Biochemist: A phenylalanine marks one edge of a mostly helical site on our target, 6,7-dimethyl-8-ribityllumazine synthase from Picrophilus torridus.

The target sequence is: MIRIGMVVAEFNYDITMMMLERARSYAEFLGVEVHKILRVPGSFDMPLAIKKLLMDNDIDGVVTIGAVIKGETDHHKIIMDNVSRKITDLSLEYNKPVALGISGPGESRLQAEARIDMAKEAVESCVKMIKLLKSN

The starting minibinder, 63 residues long, is: SAEEKVERFVERAMRLLREAYEARRRGEVTPEDVEEAVDRLIERYKGLAEEAPEEERRLERER

Backbone model:
């Protein structure tokens, strides 16, 4: 049984909750167990939650879920750059996939609404990588 | 307000999906049934979210 964890950002919660349910239903469809879901205030807060899930020996991979919408400043770019780098570092450190399901940066709210299926794609990618890593 | 409508929709959707997952655990619905329910809720969410103030949303779309 493949077991994944999910980290979901509460910022822009109407969008991120729809993304979460898209991801959960698709995992259920694939027969993949969503073992733990951690909710964090924003996408910048994800690295510690990702690490906590990766330390769980029952979790084979992690899916991130968030929406980083453009505001008046370029803070959305700083958030995405930092999180993306840490995702890669943590994945290599623990030898487990961490799938990027965070939409943005630079997107409007309408664009983020149109990209909810990105969460499903992240689950798909995570599961494919888990299978790849378990294959000999 | 449009924002209040979206908030109430999301709260209600989460409650309905909790019931769907409980039915799934009891073997009363299939995984496909749950995914279809989520599809319908997301489409309704997008329709409701598009009813936000027209001027603000049009400007965001064009950026």
């Amino acid at each position: 049984m493949i077991r994944i964890g999910m980290v979901v950002a509460e910022f822009n919660y109407d969008i991120t909750m729809m993304m979460l349910e898209r991801a959960r239903s698709y995992a259920e469809f694939l027969g993949v167990e969503v073992h733990k879901i951690l909710r964090v205030p924003g996408s910048f807060d994800m690295p510690l939650a990702i690490k906590k899930l990766l330390m769980d020996n029952d979790i084979d991979g992690v899916v991130t879920i968030g929406a980083v919408i453009k505001g008046e400043t370029d803070h959305h770019k700083i958030i995405m750059d930092n999180v993306s780098r840490k995702i890669t570092d943590l994945s290599l450190e623990y030898n487990k996939p961490v799938a990027l399901g965070i939409s943005g940066p630079g997107e409007s709210r309408l664009q983020a609404e149109a990209r909810i299926d990105m969460a499903k794609e992240a689950v798909e990618s995570c599961v494919k990588m888990i299978k790849l890593l378990k294959s000999n | 307000s449009a924002e209040e409508k979206v908030e109430r929709f999301v709260e209600r959707a989460m409650r309905l999906l909790r019931e769907a997952y409980e039915a799934r655990r009891r073997g009363e619905v299939t995984p496909e049934d749950v995914e279809e329910a989520v599809d319908r809720l997301i489409e309704r969410y997008k329709g409701l979210a598009e009813e936000a103030p027209e001027e603000e949303r049009r400007l965001e779309r064009e950026r």

Structural biologist: The structures and binding effects here are all computed, and would need experiments to confirm them.

Biochemist: Can arginine in place of Glu3, in the binder's first helix, be regarded as beneficial?

Structural biologist: Yes, the predicted benefit is large. Glutamate has no stable contact, whereas arginine forms a salt bridge with target Asp14. That pairing plausibly outweighs the nearby positive charge of target Arg109, though the pose also shifts and binder Ile42 leaves target Met18. This variant becomes our baseline.

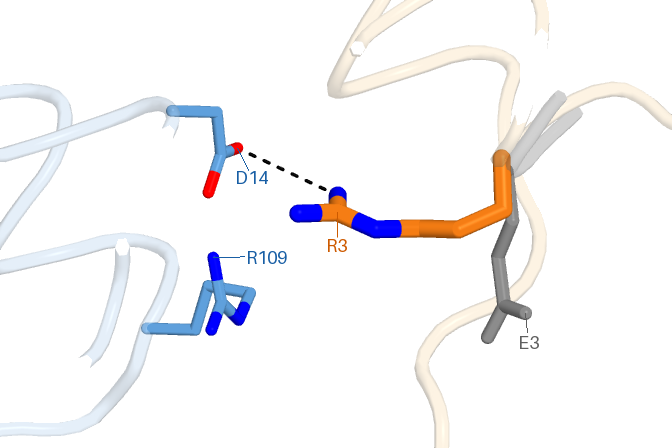
Arginine (orange) in place of Glu3 (gray), with target Asp14 and Arg109 in blue. These views use one predicted model apiece and draw its polar contacts as dashes; some don't hold up in repeat predictions, and the text doesn't count them.

Biochemist: Does leucine in place of Ala13, in the same helix, reduce binding?

Structural biologist: Yes, predicted binding falls sharply. Alanine just grazes target Met18, and with leucine no reliable complex emerges. There is probably too little room for the larger side chain. Alanine stays.

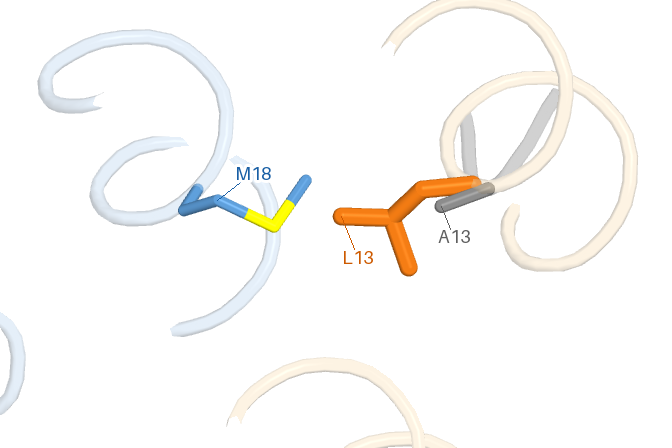
Leucine in place of Ala13, overlaid on the earlier pose beside target Met18.

Biochemist: How would you label glutamate in place of Arg18: beneficial, detrimental or neutral?

Structural biologist: Beneficial, as modelled. This first-helix arginine sits near target Arg24, so reversing its charge turns a likely repulsion into a salt bridge, despite the acidic target Glu21 nearby. Binder Glu54 also pairs with target Arg109. The mutation joins the baseline.

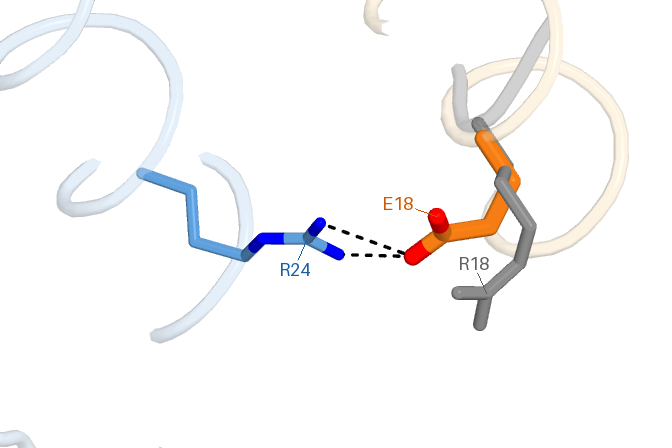
Glutamate in place of Arg18, with target Arg24.

Biochemist: Could you say whether lysine in place of Tyr45, in the second helix, is favourable?

Structural biologist: No, it is predicted to be strongly unfavourable. Tyrosine hydrogen-bonds to target Asp14 and rests against the target's Ile15, Met18, Glu113 and Ile116. Lysine yields no dependable pose, presumably because a charged, flexible chain cannot cover that partly hydrophobic surface. We keep tyrosine.

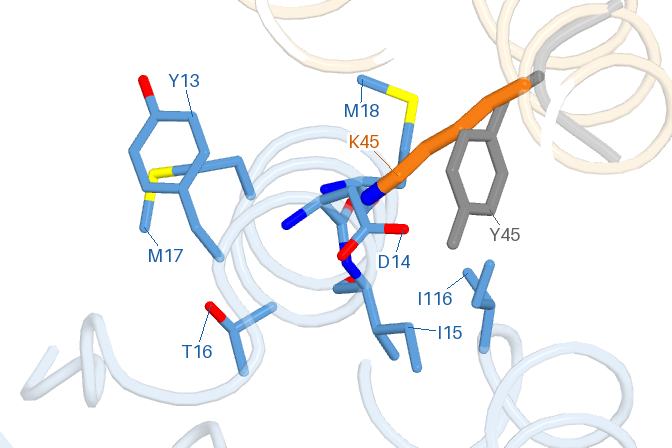
Lysine in place of Tyr45, overlaid on the earlier pose near target Asp14, Ile15, Met18 and Ile116.

Biochemist: Can phenylalanine in place of Glu7, with alanine in place of Leu17, be considered beneficial?

Structural biologist: Yes, predicted binding improves. Glutamate has no lasting partner, while phenylalanine lies against target Tyr13 and Asp14. Alanine retains leucine's contact with target Glu21, and binder Glu35 gains a salt bridge to target Lys120. The ring may add useful packing, but this step cannot separate the two first-helix mutations. Both enter the baseline.

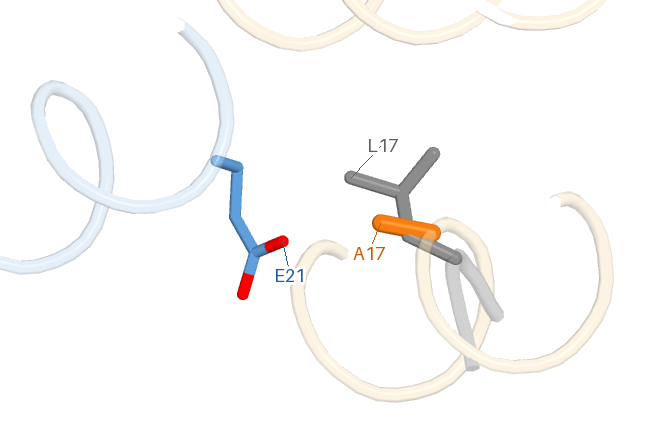
Alanine in place of Leu17, with target Glu21.

Biochemist: Does glutamine in place of Tyr21, with isoleucine in place of Ala49, reduce binding?

Structural biologist: Yes, severely in the prediction. The first-helix tyrosine hydrogen-bonds to target Glu21 and covers target Arg24, Ser25 and Glu28, while the second-helix alanine only brushes target Glu113. The variant cannot be placed with confidence. Lost packing or new crowding could be responsible, and neither mutation is kept.

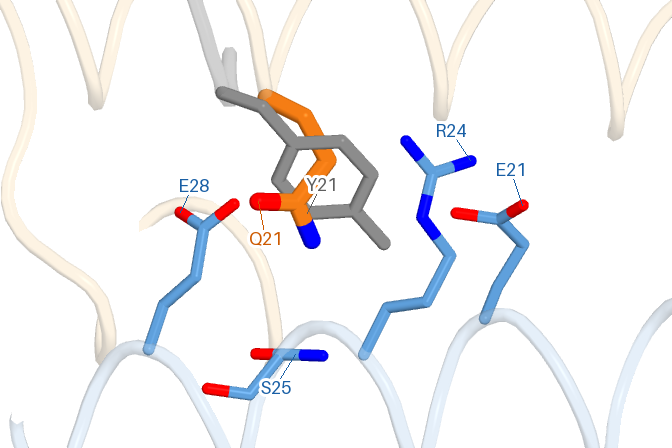
Glutamine in place of Tyr21, with target Glu21, Arg24, Ser25 and Glu28.

Biochemist: Choose a label for tyrosine in place of Glu35, in the second helix: beneficial, detrimental or neutral.

Structural biologist: Neutral, by prediction. The salt bridge to target Lys120 becomes a hydrogen bond, and packing extends from target Phe29 to Ser25 and Tyr26. Some first-helix contacts disappear, perhaps cancelling that gain. The baseline stands.

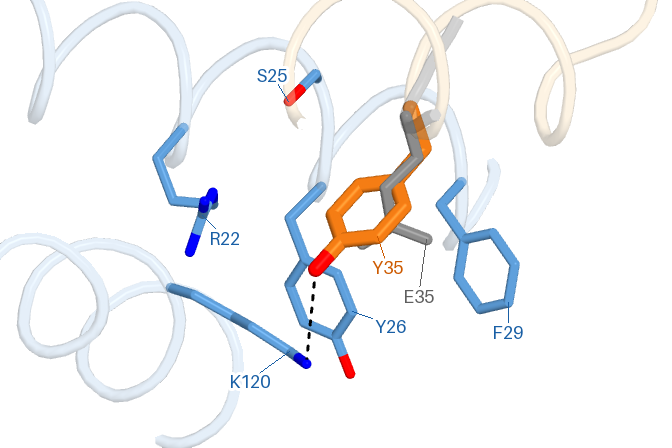
Tyrosine in place of Glu35, with target Ser25, Tyr26, Phe29 and Lys120.

Biochemist: Is aspartate in place of Glu54, in the third helix, a favourable change?

Structural biologist: It is predicted to be neither favourable nor harmful. In the current baseline Glu54 no longer holds a steady contact, and the shorter acid finds none either. Glutamate remains.

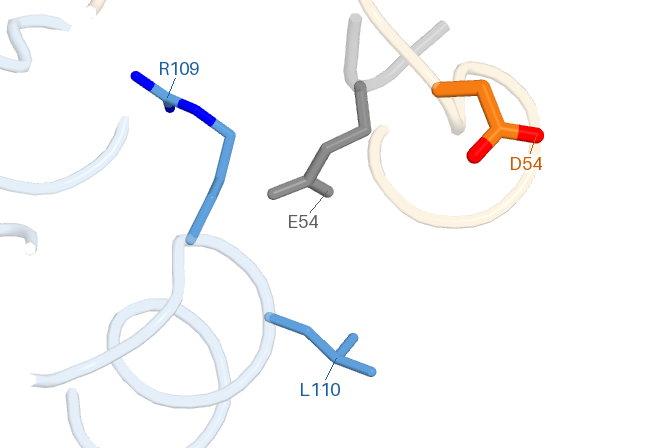
Aspartate in place of Glu54, with target Arg109 and Leu110.

Biochemist: Can tryptophan in place of Val10 be regarded as beneficial?

Structural biologist: No, it is modelled as highly detrimental. This first-helix valine nestles among target Tyr13, Asp14, Met17 and Met18. Tryptophan gives no trustworthy pose, suggesting that its bulk overfills the space. Valine stays.

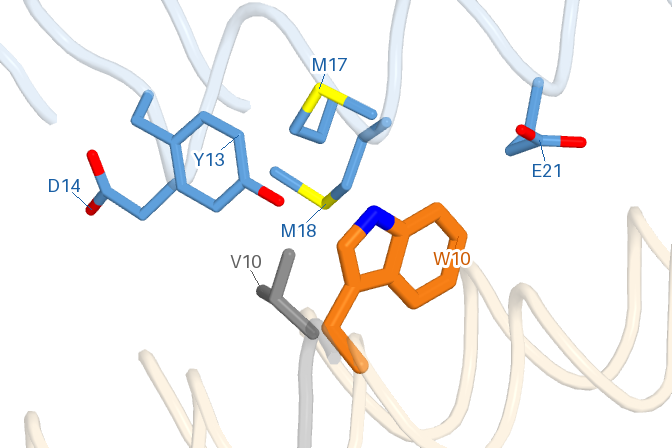
Tryptophan in place of Val10, with target Tyr13, Asp14, Met17 and Met18.

Biochemist: Does arginine in place of Tyr21 reduce binding?

Structural biologist: No, predicted binding holds. Like tyrosine, arginine lies along target Arg24, Ser25 and Glu28. It also forms a salt bridge with target Glu21 and a hydrogen bond with target Ser25, but brings positive charge near target Arg24. Its long side chain seems to substitute adequately for the ring. The baseline keeps tyrosine.

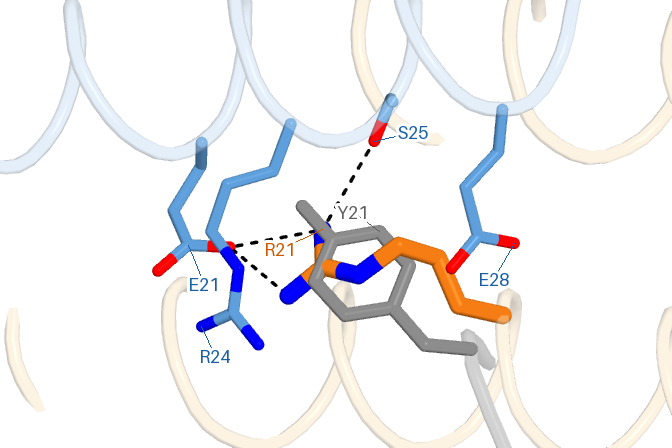
Arginine in place of Tyr21, with target Glu21, Arg24, Ser25 and Glu28.

Biochemist: Is aspartate in place of Met14, in the first helix, beneficial, detrimental or neutral?

Structural biologist: Detrimental, by a wide computed margin. Methionine contacts target Met17 and Glu21. Aspartate still reaches the former but puts negative charge beside the latter, probably causing repulsion. Binder Glu11 also loses its hydrogen bond to target Tyr13. We retain methionine.

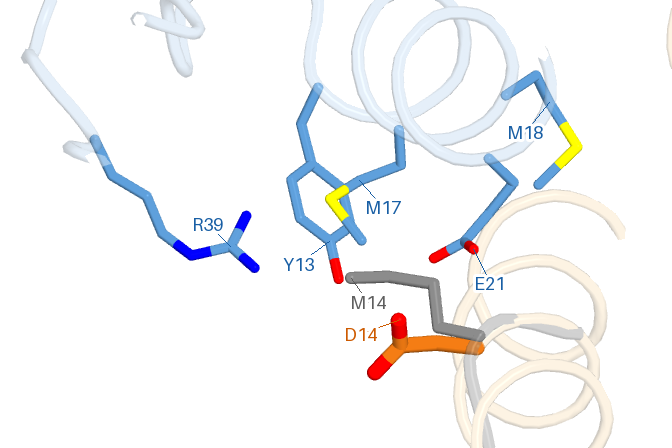
Aspartate in place of Met14, with target Tyr13, Met17 and Glu21.

Biochemist: Could you say whether isoleucine in place of Val38, with arginine in place of Glu62, is favourable?

Structural biologist: Together they are predicted to be neutral. In the second helix, isoleucine keeps valine's contacts with target Glu21 and Ser25 and adds target Arg22. In the third, arginine gives up a like-charge contact with target Glu72 and scarcely reaches target Pro41. Binder Glu35 loses its salt bridge, possibly offsetting any gain. Neither mutation carries forward.

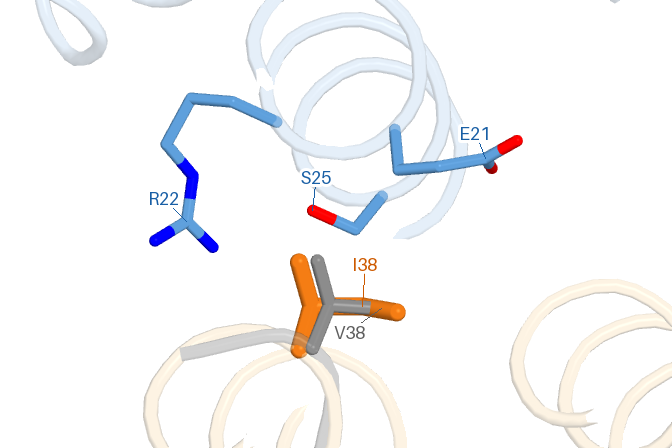
Isoleucine in place of Val38, with target Glu21, Arg22 and Ser25.

Biochemist: Can alanine in place of Val10, with tyrosine in place of Arg57, count as beneficial?

Structural biologist: No, this step weakens predicted binding. Alanine touches only target Asp14, losing target Tyr13, Met17 and Met18. In the third helix, tyrosine trades arginine's salt bridge with target Glu113 for packing against target Arg109. Either mutation could contribute, and the baseline is unchanged.

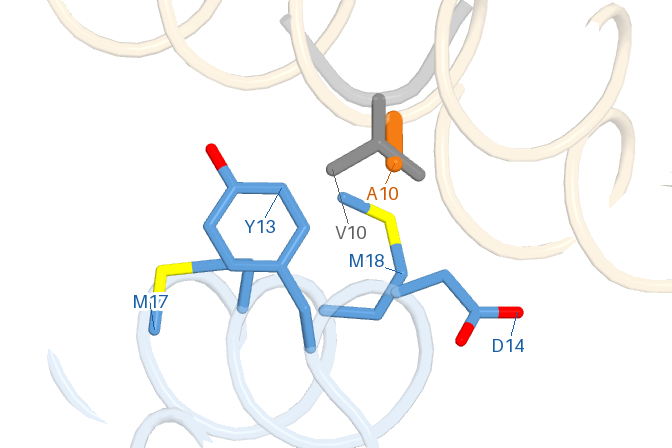
Alanine in place of Val10, with target Tyr13, Asp14, Met17 and Met18.

Biochemist: Does glutamate in place of Tyr21, with tryptophan in place of Tyr45, reduce binding?

Structural biologist: Yes, the expected loss is large. Both tyrosines pack broadly and form hydrogen bonds, and without them no convincing complex appears. Glutamate might repel target Glu21 and Glu28, or tryptophan might fit poorly beside target Ile15 and Met18. Both tyrosines stay.

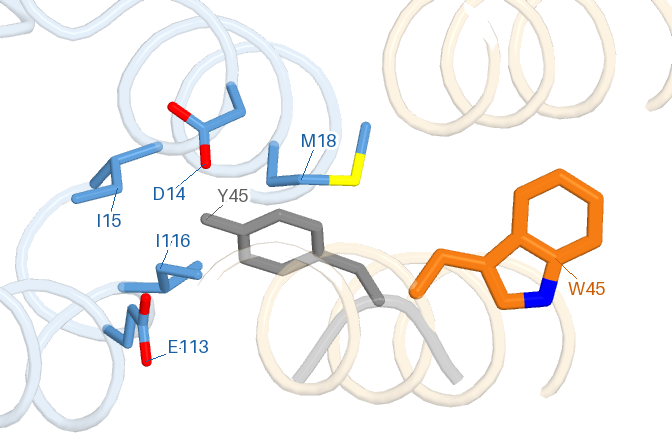
Tryptophan in place of Tyr45, overlaid on the earlier pose near target Asp14, Ile15, Met18, Glu113 and Ile116.

Biochemist: Which label fits tryptophan in place of Asp39: beneficial, detrimental or neutral?

Structural biologist: Strongly detrimental, as computed. This second-helix aspartate forms a salt bridge with target Arg22, and tryptophan leaves the binder's placement uncertain. Lost charge, added bulk or both may explain it. Aspartate remains.

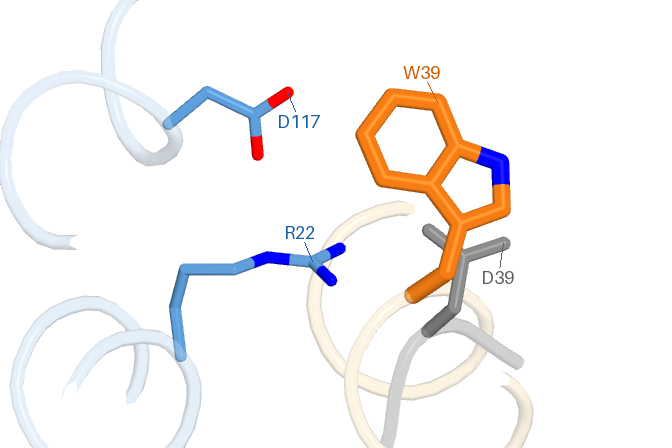
Tryptophan in place of Asp39, overlaid on the earlier pose near target Arg22 and Asp117.

Biochemist: Is histidine in place of Arg57 favourable?

Structural biologist: The prediction is neutral. Histidine loses the salt bridge to target Glu113 and finds no stable partner, while binder Arg24 pairs with target Glu28. The original bridge appears dispensable or compensated. The baseline keeps arginine.

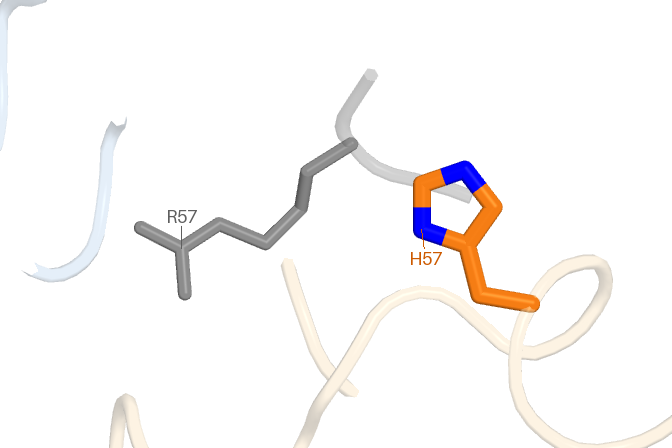
Histidine in place of Arg57, with the old binder overlaid on the new pose.

Biochemist: Which design ranks best overall?

Structural biologist: The one with arginine in place of Glu3, phenylalanine in place of Glu7, alanine in place of Leu17 and glutamate in place of Arg18. Its predicted binding is far better than the start's, and its interface is modelled with confidence.

Its sequence is: SAREKVFRFVERAMRLAEEAYEARRRGEVTPEDVEEAVDRLIERYKGLAEEAPEEERRLERER

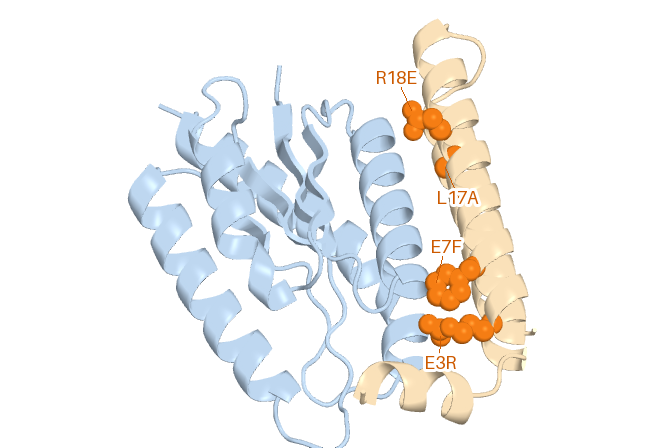
The whole final complex, with the target pale blue, the binder pale orange and side chains that differ from the start as orange spheres.

Biochemist: What does this target want from a binder?

Structural biologist: The predictions favour an interface carried by the first two helices. Around the target's Met17 and Met18, they prefer a compact hydrophobic Val10, a small Ala13, an uncharged Met14 and Tyr45 with its ring and hydrogen bond. Binder position 21 accepts tyrosine or arginine, both able to pack and make polar contacts. Phe7 and Ala17 are supported only as a pair.

They also favour acids at binder positions 18 and 39, facing target Arg24 and Arg22, and arginine over glutamate at position 3, although its salt bridge does not persist in the final model. The third helix seems more tolerant. They argue against bulk at binder positions 10, 13 and 39, an acid at 14, and lysine at 45.